# Designing a nanobody against Rof

The target is the transcriptional antiterminator Rof from Gammaproteobacteria.

Target sequence: MSSNDYQPISCDLHSEYELLAMHRKPVTVQYLDDQGAEQHFQGIIKDLVTRDGAEYMQLEGEDGTLEVRLDRIERVRKH

Starting nanobody, numbered sequentially along the chain: QVQLQESGGGLVQAGGSLRLSCAASGHTEFIAAMGWFRQAPGKEREFVGAISWDGGNSSYADSVKDRFTISRDNAKNTVYLEMNNLKPEDTAVYYCAAEDFLSLHWGDIELYAYWGQGTQVTVSS

Co-folded model of the target and the binder:
Amino acid sequence: MSSNDYQPISCDLHSEYELLAMHRKPVTVQYLDDQGAEQHFQGIIKDLVTRDGAEYMQLEGEDGTLEVRLDRIERVRKH
Amino acid sequence: QVQLQESGGGLVQAGGSLRLSCAASGHTEFIAAMGWFRQAPGKEREFVGAISWDGGNSSYADSVKDRFTISRDNAKNTVYLEMNNLKPEDTAVYYCAAEDFLSLHWGDIELYAYWGQGTQVTVSS
Repeated sequence: MSSNDYQPISCDLHSEYELLAMHRKPVTVQYLDDQGAEQHFQGIIKDLVTRDGAEYMQLEGEDGTLEVRLDRIERVRKH
Repeated sequence: QVQLQESGGGLVQAGGSLRLSCAASGHTEFIAAMGWFRQAPGKEREFVGAISWDGGNSSYADSVKDRFTISRDNAKNTVYLEMNNLKPEDTAVYYCAAEDFLSLHWGDIELYAYWGQGTQVTVSS
């Protein structure tokens, strides 16, 4: 694994995230931060990127931007 | 509010086929996935399979994955369960369910917020 603890999500779930990004669907993302605490972010998925052997979701919202590793995302809800 | 209505249940001989339908109405824009559960007399409600609303990705319980197929008709807000090679142990009330988020936990009954009333499927030997 190119990142020590990164666990790839399934291709099916990745494709679901791609559709949300493509259609610019507003979402709320529930994710775990670096300390393992649950966090929420509301926004639009701008891109899915690969960097250093891990995959990330990039979001923009009213409260700024977020980049979160895909394996730390617990739930994505559409608005 | 999302409302779900199942149809298509009935009596069928072992080895036969049935197609169940689940029509969604109301605020269907909130649906992320729809699933089928079933409950036989005296047993707990169990996962049968699910399909994602936008991407059309599906997952099935091991006991049915070679015999059952889930599909959807976006224009009708309807999900189908095509059941083939039916066995007496498939006898149950079949429930349609919907969840409003994407996750990896397709079979977790507690994640489904909306439920239909159920339709009886009876498979005679």

All structures and outcomes here are computed predictions of how well the interface forms, and none has been tested by experiment.

## Step 1

What happens when the starting nanobody takes N57M in CDR2 and L104Y in CDR3?

Predicted affinity falls, so the starting sequence remains the working design. Binder N57 hydrogen-bonds to target E16 and the backbone of target D12, while binder L104 rests against target L13. The variant cannot be placed reliably on Rof, which leaves its contacts unknown.

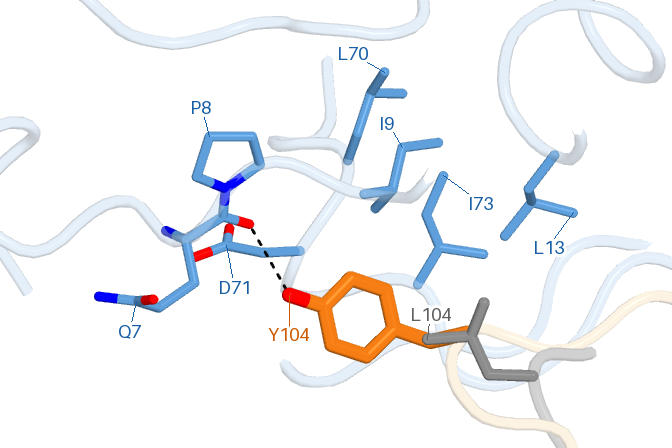
L104Y near target I9, L13 and D71, with the old side chain gray, the new one orange and target residues blue. Each close-up shows one of several predicted models, with close polar atoms joined by dashes; the text counts only contacts that most of the models share.

## Step 2

How does the binder fare with L104R alone?

Predicted affinity rises sharply, and R104 joins the working design. Leucine lies against target L13, whereas arginine also reaches target I9 and D71 and hydrogen-bonds to the backbone of target Q7 and P8. A long, flexible side chain tipped with hydrogen-bond donors probably suits this mix of nonpolar surface and backbone carbonyls.

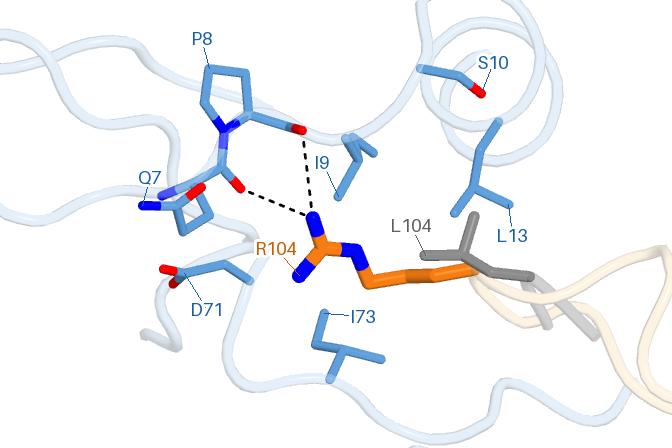
L104R beside target Q7, P8, I9, L13 and D71.

## Step 3

What follows from combining F30K, D54V, F101Y and L111W?

A large fall in predicted affinity rules the set out. In CDR2, V54 trades a salt bridge with target K78 for packing against target E16, L19 and K78, a plausible cost. Binder Y101 preserves the contacts with target R75 and R77, W111 settles against that same R75, and binder K30 stays peripheral. A backbone hydrogen bond to target K78 also shifts from binder I31 to E29.

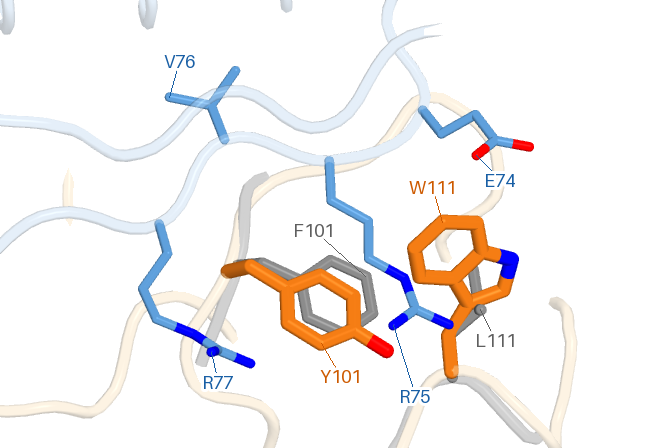
F101Y and L111W beside target R75 and R77.

## Step 4

Where do G56K, D100N, L102I and S103N take the working design?

Predicted affinity falls steeply, and none is kept. Binder D100 normally forms a salt bridge with target R77, which neutral asparagine cannot do. Binder L102 sits against target E16 and Y17 and pairs its backbone with target V76, while binder G56 and S103 only graze Rof. Without a trustworthy model of the new complex, the cause is uncertain.

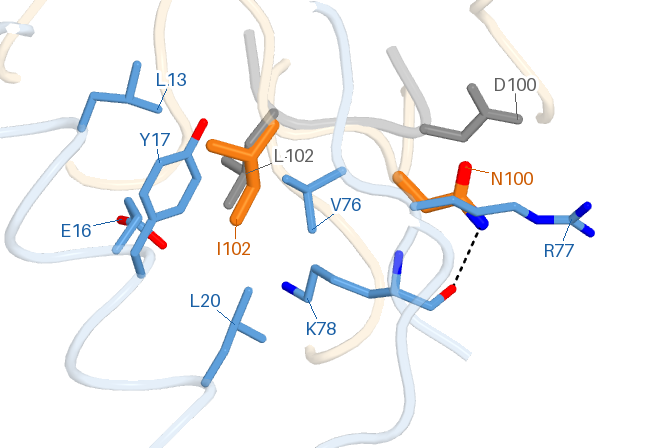
L102I and D100N with target E16, Y17, V76 and R77.

## Step 5

What is the effect of I31V in CDR1 with D100S in CDR3?

The pair lowers predicted affinity and is dropped. Binder V31 retains the backbone hydrogen bond to target K78. Binder S100 also bonds to K78, backbone to backbone, but gives up the salt bridge with target R77. That loss may outweigh the new packing of binder L102 and S103 against target L20 and R75, respectively.

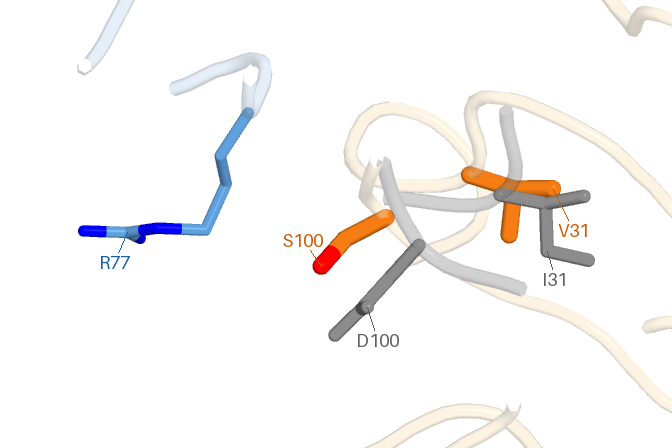
D100S and I31V with target R77.

## Step 6

How do F30L, G55E, F101I and S103N perform together?

They bring a large fall in predicted affinity and are discarded. Of the original residues, only binder F101 makes substantial contact, lying against target R75 and R77. Losing its ring could hurt, as could adding an acid near target E16, but no dependable binding geometry emerges to check either idea.

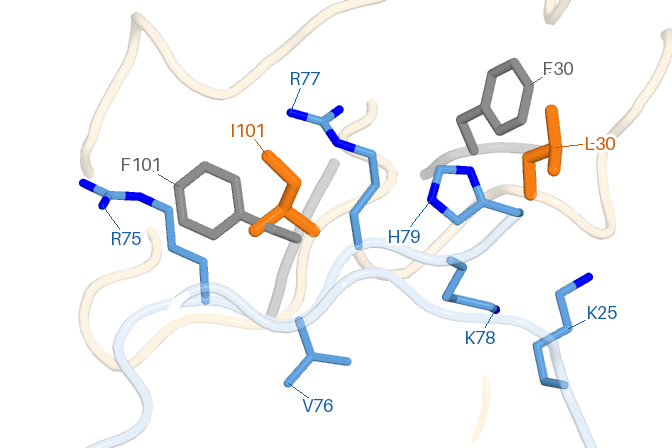
F101I and F30L with target R75, R77, K78 and H79.

## Step 7

What do S52G in CDR2 and L111E in CDR3 do?

Predicted affinity rises, and both carry forward. Binder E111 forms a salt bridge with target R75, which leucine only brushes. Binder G52 loses serine's hydrogen bond to target E16, but the backbone of binder G56 gains one. The new charge pair is a likely contributor, although other contacts also shift and neither change is tested alone.

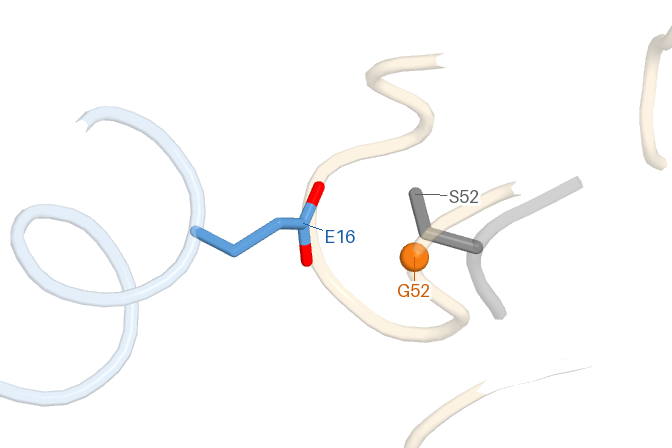
S52G beside target E16.

## Step 8

How does the working design respond to F30W, G56K, N57Y and R104Y?

Predicted affinity falls a long way, so the set is rejected. In the working design, R104 now hydrogen-bonds to the backbone of target D71 and E74, binder G56 and N57 bond to target E16, and binder F30 meets target H79. The replacements may disrupt this network, though the variant's position on Rof is unresolved.

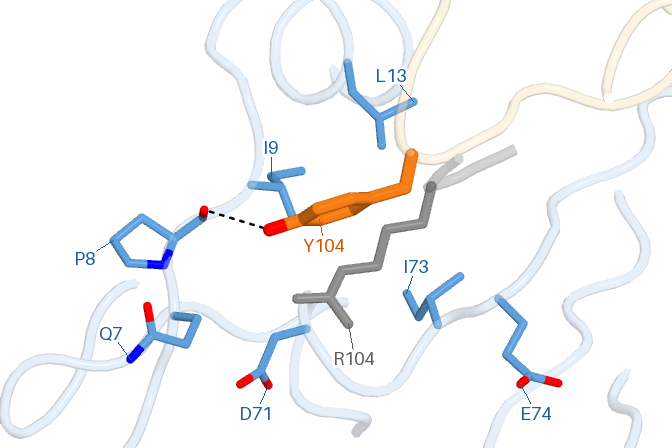
R104Y near target L13, D71 and E74.

## Step 9

What comes of shortening two binder residues with E29D and N57G?

Predicted affinity falls, and the pair is set aside. Binder position 29 only skims target K78 with either acid. Binder G57 keeps a backbone hydrogen bond to target E16 but loses asparagine's side-chain bond and its packing against target D12 and E16. Those losses may matter in this particular sequence, though E29D could also contribute.

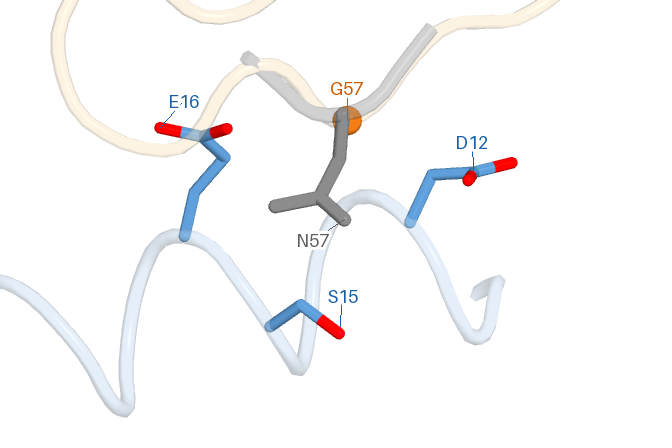
N57G beside target D12, S15 and E16.

## Step 10

Which way do N57K and D100Y move the prediction?

Predicted affinity falls sharply, leaving the working design unchanged. Binder K57 lies along target D12, S15 and E16, but hydrogen-bonds to E16 only through its backbone. Binder Y100 loses both the salt bridge with target R77 and the backbone bond with target K78, again suggesting that a small acid fits here.

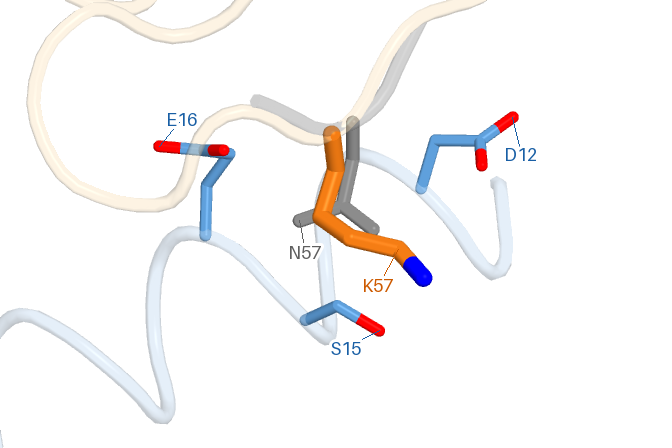
N57K beside target D12, S15 and E16.

## Step 11

What results from N57G, S58T, F101Y and S103F?

Predicted affinity rises, and all four enter the working design. Binder Y101 keeps the ring against target R75 and R77 and adds a hydrogen bond to R75. Binder G57, T58 and F103 make only light contact, while binder W106 gains packing against target L13 and E16. N57G and F101Y each appeared earlier in a losing set, so their value may depend on the accompanying changes.

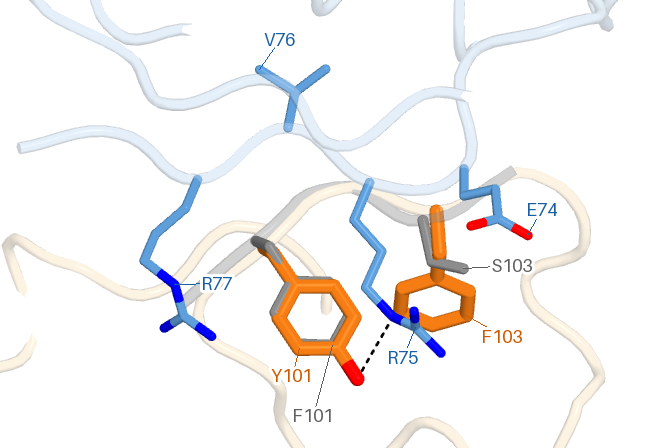
F101Y and S103F near target E74, R75 and R77.

## Step 12

What if the CDR1 changes F30Y, I31N and A32S accompany D100K?

The result is a fall in predicted affinity, and the set is not adopted. Binder K100 puts a positive charge beside target R77, probably turning attraction into repulsion, and binder Y101 loses its hydrogen bond to target R75. In CDR1, Y30 loosens contact with target H79, N31 keeps the backbone bond to target K78, and S32 remains marginal.

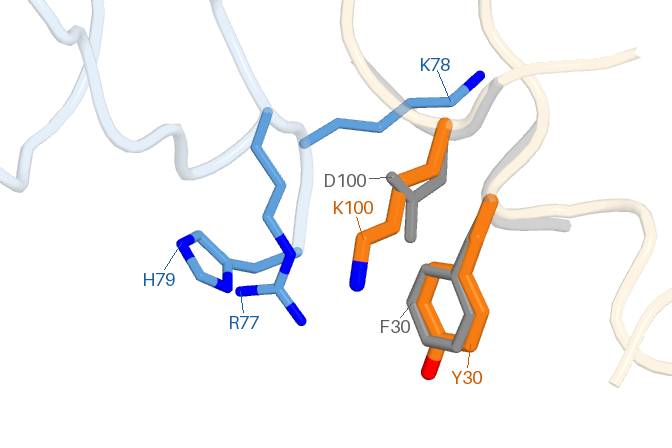
D100K and F30Y with target R77, K78 and H79.

## Step 13

How does the binder fare with D54E and Y101R?

Predicted affinity falls heavily, and neither stays. Binder D54 pairs with target K78, and the longer glutamate might fit less well. Binder R101 would replace an aromatic ring with a positive charge beside target R75 and R77. Both explanations are tentative because the modelled complex is unreliable.

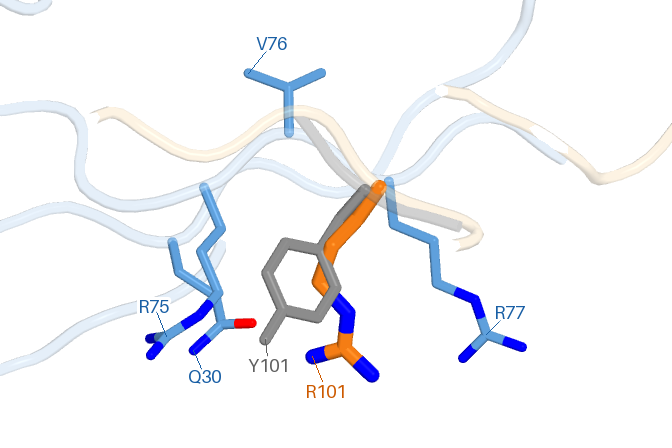
Y101R near target R75 and R77.

## Step 14

What happens with G56P, D100L, Y101W and W106Y?

All four are discarded after a steep fall in predicted affinity. Proline lacks the backbone NH that binder G56 probably offers target E16, and leucine cannot form a salt bridge with target R77. The aromatic swaps alter rings lying against target R75 and R77, and against target D12, L13 and E16. No credible placement is available to separate these effects.

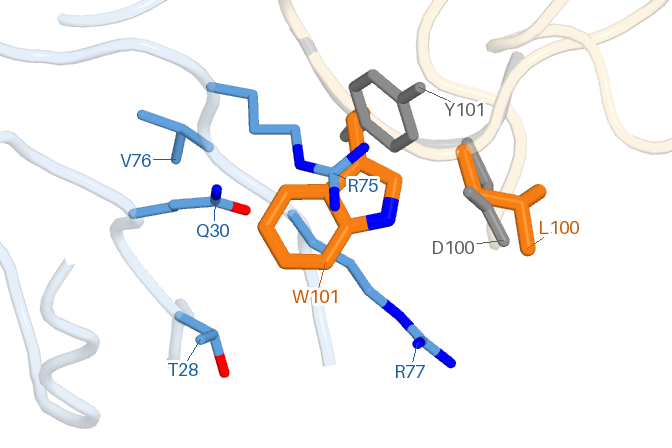
Y101W and D100L near target R75, V76 and R77.

## Step 15

What is the outcome of A32S in CDR1 with A113G in CDR3?

Predicted affinity rises, and both are retained. Binder position 32 only grazes target E16 and K78 before and after, and binder position 113 has no consistent contact with Rof. The contacts do not explain the gain.

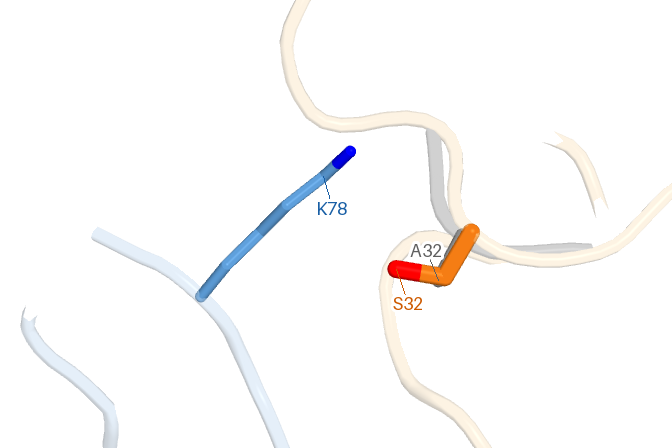
A32S near target K78.

## Step 16

How do M34V and G55T affect the working design?

Predicted affinity holds about level, so they are not kept. Binder position 34 stays off the interface. Binder T55 adds packing against target S15, E16 and L19 and a side-chain hydrogen bond to E16. Meanwhile binder D54 loses its backbone bond to that glutamate, perhaps offsetting the gain.

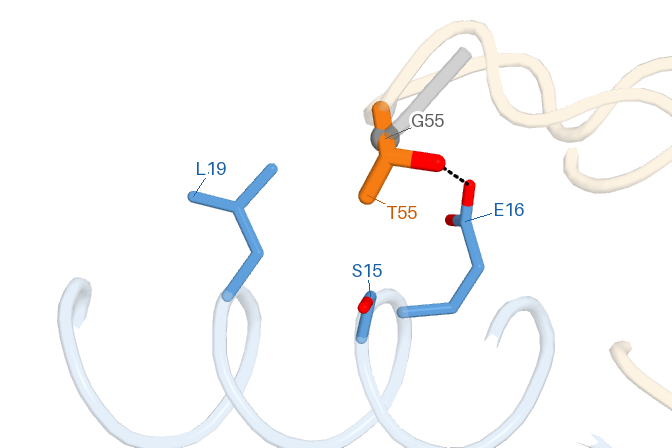
G55T beside target S15, E16 and L19.

## Step 17

What do F30L and I31V do in CDR1?

Predicted affinity is essentially unchanged, and the working design stands. Binder L30 gives up the packing against target H79, while binder V31 preserves the backbone bond to target K78. The exact side chains seem to matter little here.

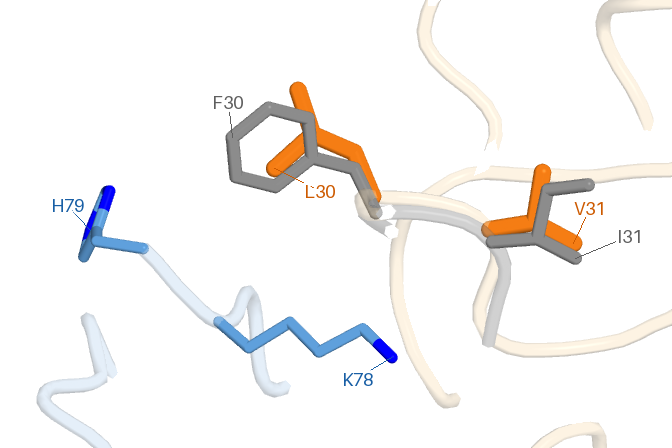
I31V and F30L with target K78 and H79.

## What the predictions favor

The best design is the one from step 15, with predicted affinity far above the start and a confidently modelled interface. It carries A32S, S52G, N57G, S58T, F101Y, S103F, L104R, L111E and A113G.

Final sequence: QVQLQESGGGLVQAGGSLRLSCAASGHTEFISAMGWFRQAPGKEREFVGAIGWDGGGTSYADSVKDRFTISRDNAKNTVYLEMNNLKPEDTAVYYCAAEDYLFRHWGDIEEYGYWGQGTQVTVSS

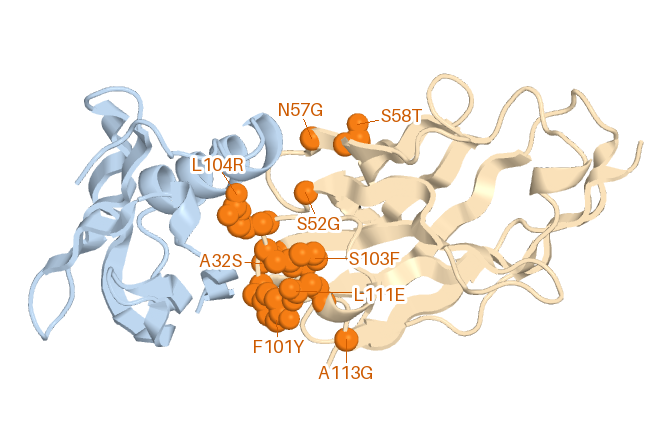
The final complex, with Rof pale blue, the nanobody pale orange and side chains that differ from the start as orange spheres.

The predictions favor an interface carried largely by CDR3. Arginine at binder position 104, which ends up hydrogen-bonded to the backbone of target D71, is the only gain traced to a single change. Target R75 and R77 appear best matched by acids at binder positions 111 and 100, with tyrosine at 101 lying against both arginines. Binder L102 and W106 supply hydrophobic bulk against the target helix around L13 and E16, and L102 also pairs its backbone with target V76.

In CDR2, the favored design keeps small residues, with backbone bonds to target E16 and a salt bridge from binder D54 to target K78. CDR1 holds that lysine through its backbone and tolerates conservative swaps. The predictions argue against removing the acid at binder position 100, placing positive charge opposite the target's arginines, or replacing R104 or the ring at binder position 101, although most of these warnings come from changes made in groups.